# Varying a minibinder against a Halomonas GGDEF domain protein

The target is a GGDEF domain-containing protein from an unclassified Halomonas.

Target sequence: MEGQAAMEIARAQRSGAPLSLIAIDLDHFKRINDTHGHDVGDLVLQAFANTARALLRDGDVLCRMGGEEFAVLLPDTHREQALEVAERLRKAVATTPARVGQAGMEDATLAYTASLGVTLICAGESTLKPAIKRADQGLYAAKEAGRNRAHWQPATS

Starting binder: MKKMTKEEFLKALEEAREEAKKKGATVKVTAVFNPDPDDDEHNRLILRLKIKEKQYEAAIEFLERIGVLGSPNALISIEVQ

A model of the two together, with the target as the first chain:
């Protein structure tokens, strides 16, 4: 993530093109693991990644940041476009249950959702850290509002 | 569909197994697991097992491992096809 992010930040600074970041958390992921076991949790993570990759453009960067946390870097993408991508991700996840069954005898699906925090990467920011912090604030706001939603976090100073 | 204790489920499953054996049929287990009864939108698990004679121990182990067996949050149905 960091090396590719540095390249995209430098590219955006040279061109003046907008660059956006989405922070993503899978809603109630600890509960999925605690209730159904870590094998099911791993299948949910895989289902999310597959859903996101099918929706994102070739130039977009999807990265797993930790346990149930993901980030998406969106080149050439300003606020309105970034929110559209975030909403498409949210809806795709909410309408595509994870397949958690084993081959052979079971058909098992688990419904899940994600919360998303969306922000710009500002001119003068040479790393992702400040933008991740802002996106995390938006993510927290999305969770507080009831989860299963995207929240824009402006880059104010 | 109804809530079942582990003991109730195992008894019902054995009865269905014996009936299926007589008929040359299979046993179907359907479960709906909802970890929060006030929120049916998040983390709802839907499961359908079609159990053949050699698969009963594996099916029981799977239902136990996935947290459905004996759970107050699971509604279960057992049918002979």
């Amino acid at each position: 993530m960091e090396g590719q992010a540095a390249m995209e930040i430098a590219r955006a600074q040279r061109s003046g093109a907008p660059l956006s970041l989405i922070a993503i958390d899978l809603d109630h992921f600890k509960r999925i693991n605690d209730t159904h076991g870590h094998d099911v949790g791993d299948l949910v993570l895989q289902a999310f990644a597959n859903t996101a990759r099918a929706l994102l453009r070739d130039g977009d960067v999807l990265c797993r940041m930790g346990g149930e946390e993901f980030a998406v870097l969106l080149p050439d993408t300003h606020r309105e476009q970034a929110l559209e991508v975030a909403e498409r991700l949210r809806k795709a996840v909410a309408t595509t249950p994870a397949r958690v069954g084993q081959a052979g005898m079971e058909d098992a699906t688990l419904a899940y959702t994600a919360s998303l925090g969306v922000t710009l990467i500002c001119a003068g920011e040479s790393t992702l850290k400040p933008a991740i912090k802002r996106a995390d604030q938006g993510l927290y706001a999305a969770k507080e509002a009831g989860r299963n939603r995207a929240h824009w976090q402006p880059a104010t100073s | 569909m109804k809530k079942m204790t582990k003991e109730e489920f195992l008894k019902a499953l054995e009865e269905a197994r014996e009936e299926a054996k007589k008929k040359g049929a299979t046993v179907k287990v359907t479960a709906v697991f909802n970890p929060d009864p006030d929120d049916d939108e998040h983390n709802r698990l839907i499961l359908r097992l079609k159990i053949k004679e050699k698969q009963y121990e594996a099916a029981i182990e799977f239902l136990e491992r996935i947290g459905v067996l004996g759970s107050p949050n699971a509604l279960i149905s057992i049918e002979v096809q």

All structures and binding effects described here were computed, and none is a laboratory measurement.

## The binder's second helix

Step 1 made the binder replacements Ala59Ile and Gly67His. Ala59, in the second helix, rested on target Met105, while Gly67, in the following loop, had no lasting contact. Predicted affinity was essentially unchanged, and the starting design remained the running best. Ile59 still lay on Met105, and His67 touched target Thr35 and hydrogen-bonded to its backbone, so an extra contact brought no evident gain.

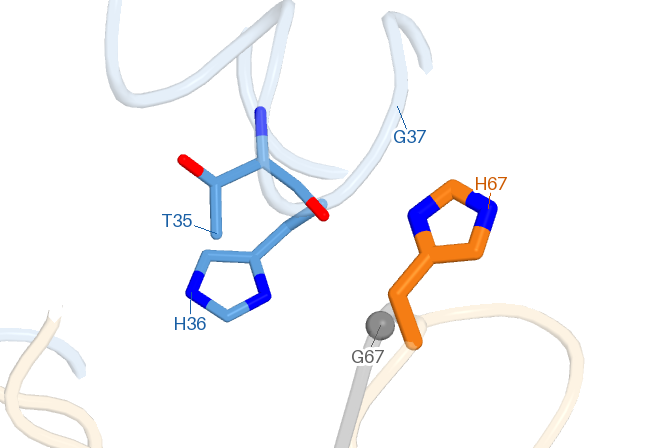
Gly67His near target Thr35 and His36, with the old residue in gray, the new one in orange and target residues in blue. Here and below, any dashes link polar atoms that lie close in one sampled model; the discussion ignores those that don't recur across predictions.

Step 2 paired Ala58Gln with Phe62Glu on the same helix. Ala58 grazed target Met105, and Phe62 lay against target Gln102 and Glu106. The variant came out about level in the prediction and was not kept. Its placement was uncertain, so the tie says little about whether the aromatic ring was dispensable.

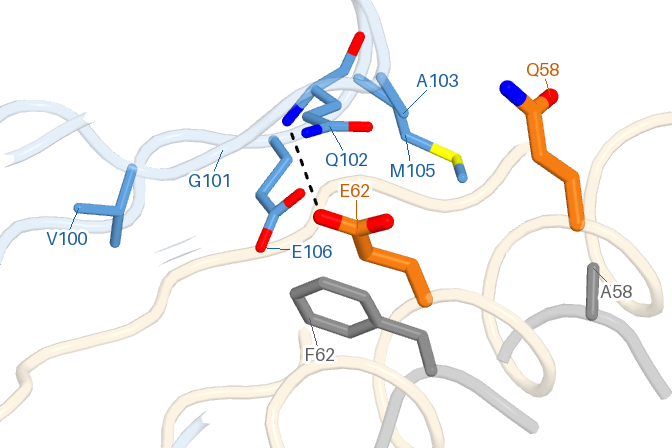
Phe62Glu and Ala58Gln near target Gln102, Met105 and Glu106.

Step 3 introduced Gln55His and Ala59Pro, replacing helix residues that both leaned on target Met105. The modelled interaction got weaker, and no reliable pose emerged. Proline lacks the backbone NH that a helix needs and may have distorted this one, although His55 could also have contributed.

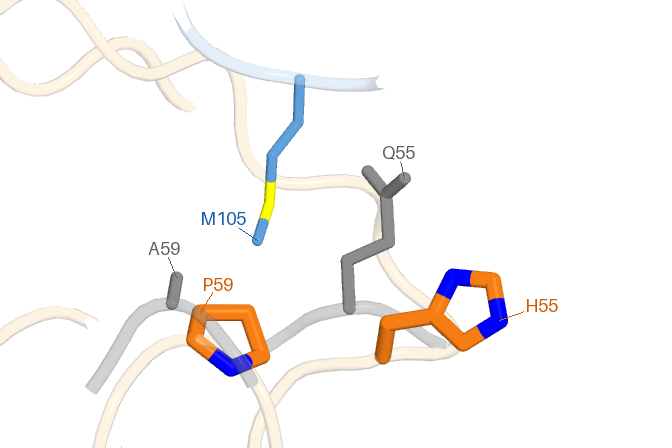
Gln55His and Ala59Pro, overlaid on the earlier pose beside target Met105.

## The second strand and its neighbors

Step 4 tested Leu47Asp alone. Leu47 sat against target Ala108, on the binder strand that paired with the target's backbone. The variant underperformed in silico and could not be placed with confidence. A carboxylate is costly to remove from water, which probably made it a poor partner for a nonpolar surface.

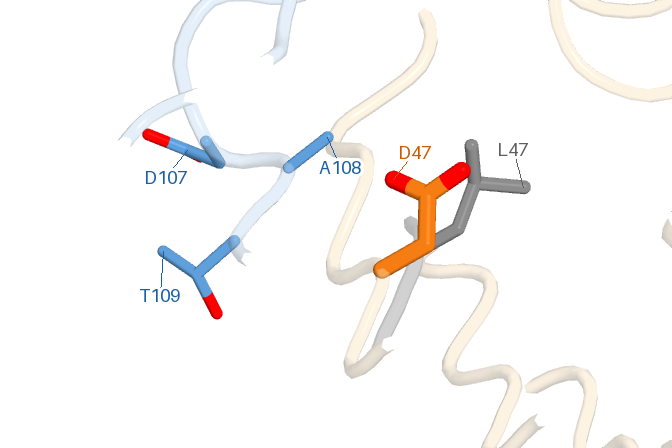
Leu47Asp near target Asp107, Ala108 and Thr109.

Step 5 combined Leu49Phe and Arg65Tyr. Leu49, on the strand, contacted target Glu106, and Arg65, on the helix, brushed target Gln102. Predicted affinity was lower, with the binding geometry unresolved. Either ring may have been hard to accommodate.

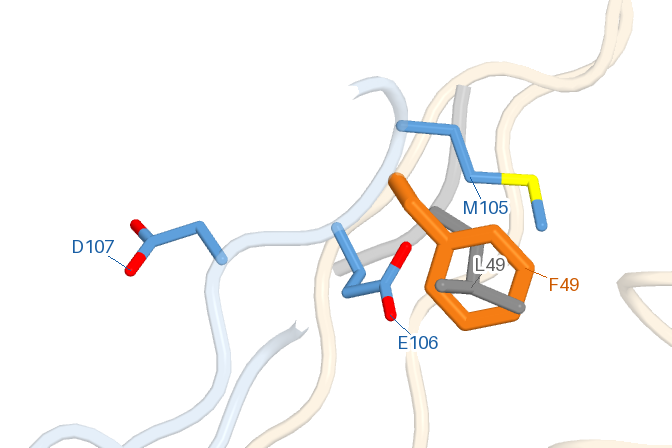
Leu49Phe, overlaid on the earlier pose near target Met105, Glu106 and Asp107.

Step 6 made Leu45Lys and Arg48Phe on the strand. Leu45 nestled against target His36 and Leu110, while Arg48 formed a backbone hydrogen bond and a salt bridge with target Asp107. The pair was inferior by the score and gave no dependable pose. Putting a charge at a hydrophobic contact and removing the salt bridge were both plausible costs.

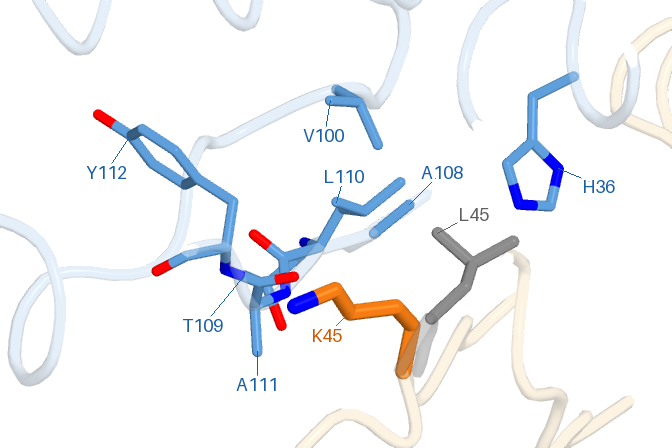
Leu45Lys, overlaid on the earlier pose near target His36, Leu110 and Tyr112.

Step 7 brought in Leu49Lys and Ile66Gln. Leu49 lay on target Glu106, and Ile66, on the helix, touched target Val40 and hydrogen-bonded through its backbone to target His36. This variant came out behind in the prediction, leaving the starting design as the running best. Its pose was doubtful, but the loss of hydrophobic side chains may have outweighed any attraction between lysine and Glu106.

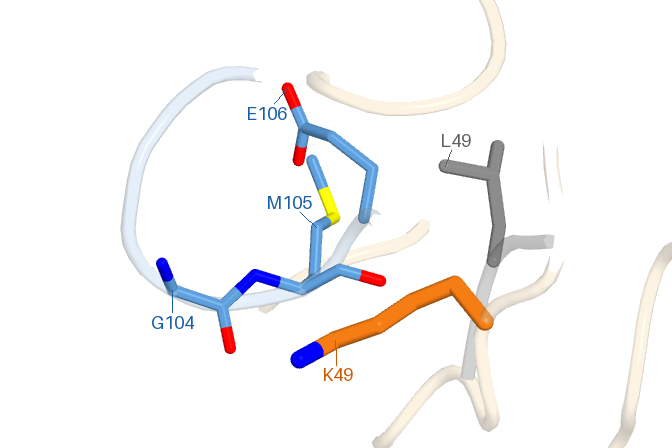
Leu49Lys, overlaid on the earlier pose near target Gly104, Met105 and Glu106.

## The loop before the strand and the helix face

Step 8 joined His42Asn with Ala58Tyr. His42, in the loop, touched target His28 and Thr113 and hydrogen-bonded to the latter, while Ala58 only skimmed target Met105. The modelled interaction got much stronger, and this became the running best. Asn42 hydrogen-bonded through its backbone to target Asn148, and Tyr58 lay on target Gly104, whose lack of a side chain lets a ring approach closely.

The whole binder also shifted. Its Pro35 reached target His28, its Leu45 gained target Ile32 and Tyr112, and its Asn43 left target Arg31, Ile32 and Ala111. The new seating may explain the gain, which cannot be assigned to either replacement alone.

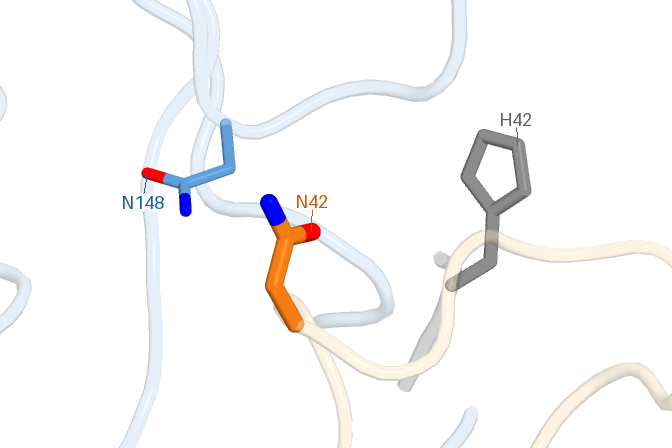
His42Asn beside target Asn148, with the old binder overlaid on the new pose.

Step 9 tried Arg48His and Phe62Val. In the shifted pose, Arg48 paired with the backbone of target Thr109, and Phe62 spread across target Val100, Gly101, Gln102, Met105 and Ala108. Predicted affinity was far lower, and no trustworthy pose was found. Valine probably could not cover the patch that the ring now occupied, though His48 may share responsibility.

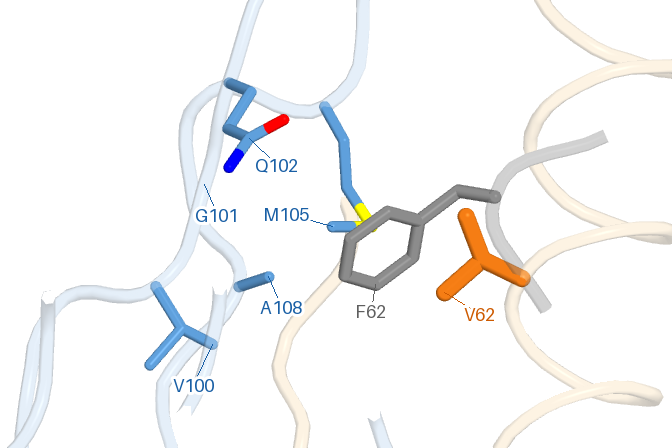
Phe62Val among target Val100, Gln102, Met105 and Ala108.

Step 10 combined Arg48Val and Ile66Thr. Arg48 made its backbone bond to target Thr109, and Ile66 both touched target His36 and bonded to it through the backbone. The variant fell far behind in the prediction. Val48 preserved the strand pairing, but Thr66 only touched His36, without the hydrogen bond. Binder Leu47 gained His36, while Gln55 and Phe62 lost target Gly104 and Gly101, respectively. The helix may have become less well seated.

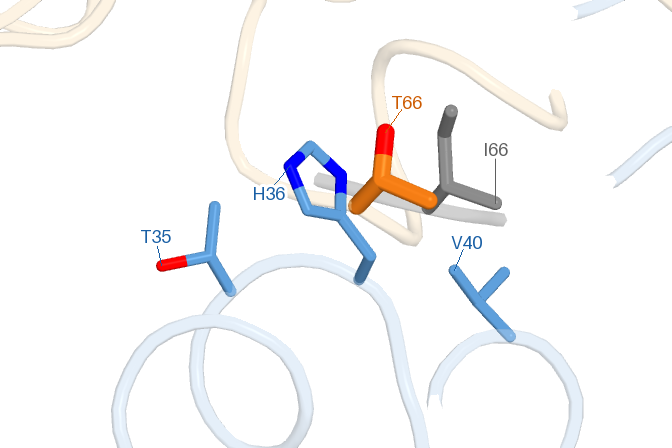
Ile66Thr near target Thr35, His36 and Val40.

## Along the paired strands

Step 11 changed only Leu47, to give Leu47Phe. The leucine had been in marginal contact with target Val100, Thr109 and Leu110. The variant outperformed the running best in silico and took its place. Phe47 settled on target Val100 and Ala108, apparently filling nonpolar space that leucine scarcely reached, in keeping with aspartate's earlier setback. Binder Leu45, Tyr58 and Ile66 gained target Arg31, Met105 and Val40, respectively, while Ile51 left Met105 and Phe62 left Val100 and Gly101.

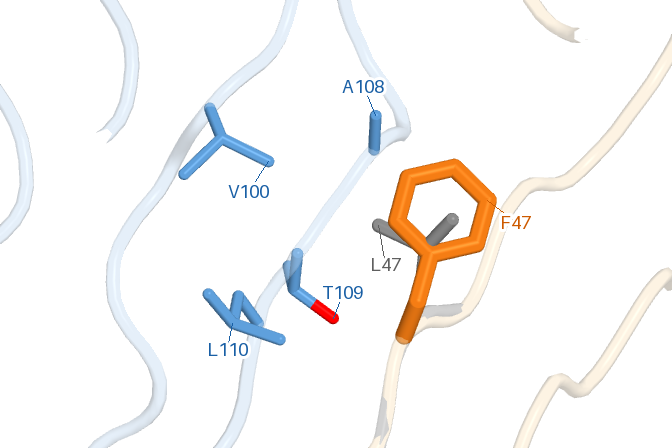
Leu47Phe near target Val100, Ala108, Thr109 and Leu110.

Step 12 made Asn42Lys and Lys50Pro. Both old residues hydrogen-bonded through their backbones, Asn42 to target Asn148 and Lys50 to target Asp107. The modelled interaction got much weaker, with no clear pose. Proline cannot donate a backbone hydrogen bond and may have disrupted the strand pairing, though Lys42 was not tested separately.

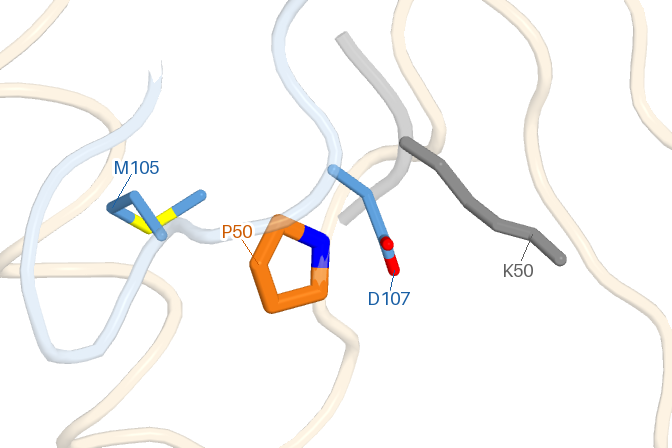
Lys50Pro, overlaid on the earlier pose near target Met105 and Asp107.

Step 13 paired Asn42Tyr with Ile46Trp. Asn42 held its bond to target Asn148, and Ile46 paired with the backbone of target Ala111. The result was far inferior by the score, and its placement was unreliable. Losing asparagine could have altered the loop, or tryptophan could have suited the strand less well than a branched side chain.

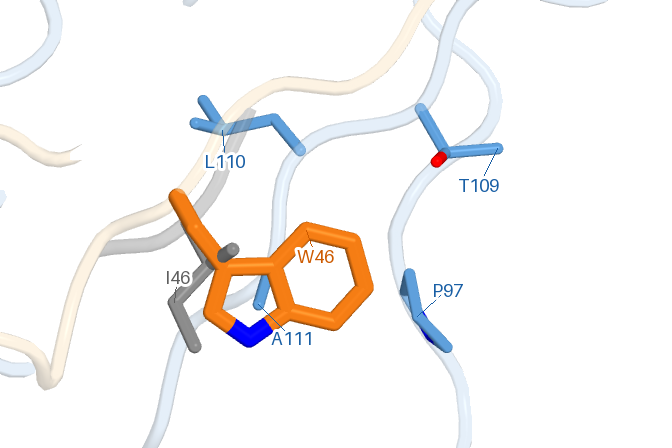
Ile46Trp near target Thr109, Leu110 and Ala111.

Step 14 introduced Asn43Val and Leu45Lys. Asn43, in the loop, hydrogen-bonded to the backbone of target Gly146 and touched target Arg147, while Leu45 lay among target Arg31, Ile32 and Tyr112. Predicted affinity dropped sharply, and the pose was unresolved. Valine has no side-chain hydrogen-bonding group, and lysine probably suited a partly nonpolar site beside an arginine poorly. Lys45 had also been part of the setback in step 6.

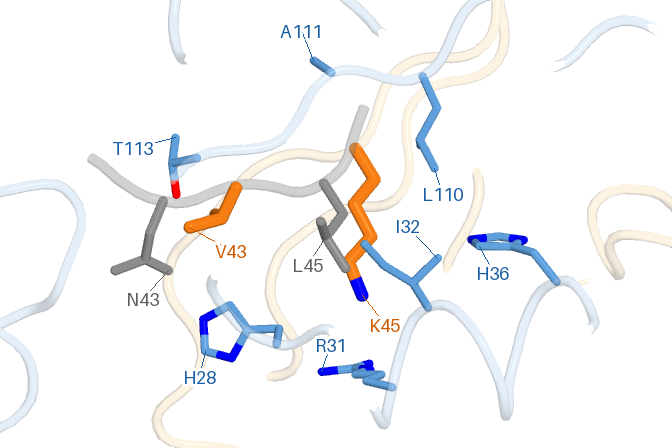
Leu45Lys and Asn43Val near target His28, Arg31 and Ile32.

## The polar edges

Step 15 combined Arg65Lys and Asn73Asp. Arg65 hydrogen-bonded to target Gln102, whereas Asn73, in a loop, had no persistent partner. The variant came out ahead in the prediction and became the running best. Lys65 kept the bond to Gln102, and Asp73 lightly touched target Arg31. Charge attraction there may have helped, but such small contact changes do not clearly explain the gain.

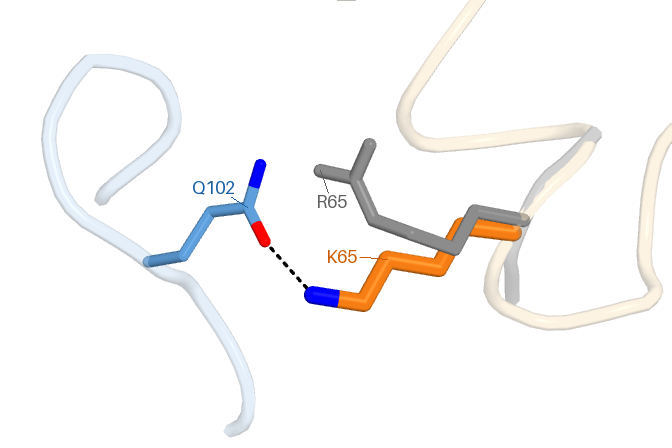
Arg65Lys beside target Gln102.

Step 16 tested Asn42Ala and Ile46Thr, at residues whose backbones bonded to target Asn148 and Ala111, respectively. The variant underperformed in silico and was set aside. Thr46 maintained the strand pairing, but Ala42 merely brushed target Thr113 and Asn148, and binder Asn43 lost a hydrogen bond to target His28. Asparagine at 42 may help shape this loop, which would fit steps 8, 12 and 13, although it was never changed alone.

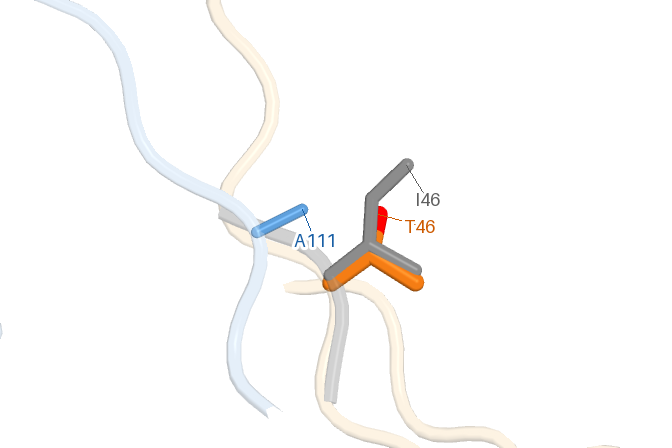
Ile46Thr beside target Ala111.

## The whole interface

The best design overall came from step 15 and carried His42Asn, Leu47Phe, Ala58Tyr, Arg65Lys and Asn73Asp. Its predicted affinity was far higher than the starting design's, and its interface was modelled with confidence.

Final binder: MKKMTKEEFLKALEEAREEAKKKGATVKVTAVFNPDPDDDENNRLIFRLKIKEKQYEYAIEFLEKIGVLGSPDALISIEVQ

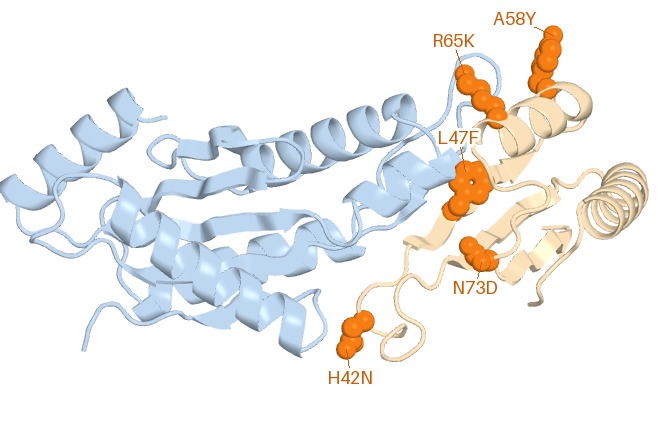
The final complex, with the target in pale blue, the binder in pale orange and side chains that differ from the start as orange spheres.

The predictions favored a binder strand whose positions 46, 48 and 50 paired with the backbone of target Ala111, Thr109 and Asp107. Hydrophobic side chains lay between them: Leu45 on target Ile32 and Tyr112, Leu49 on target Met105 and Ala108, and Phe47 on target Val100 and Ala108. Phe47 was the only gain traced to a single replacement.

On the helix, the favored design gathered Gln55, Tyr58, Ala59 and Phe62 around target Met105, with Ile66 at target His36. At the edges, it used hydrogen bonds from Asn42, Asn43 and Lys65 to target Asn148, His28 and Gln102, respectively.

The predictions argued against charges at binder positions 45, 47 and 49, proline in the strand or helix, polar side chains at 66 and, in the shifted pose, giving up Asn42, Arg48 or Phe62. Except at position 47, these cautions rest on paired replacements, often with uncertain poses.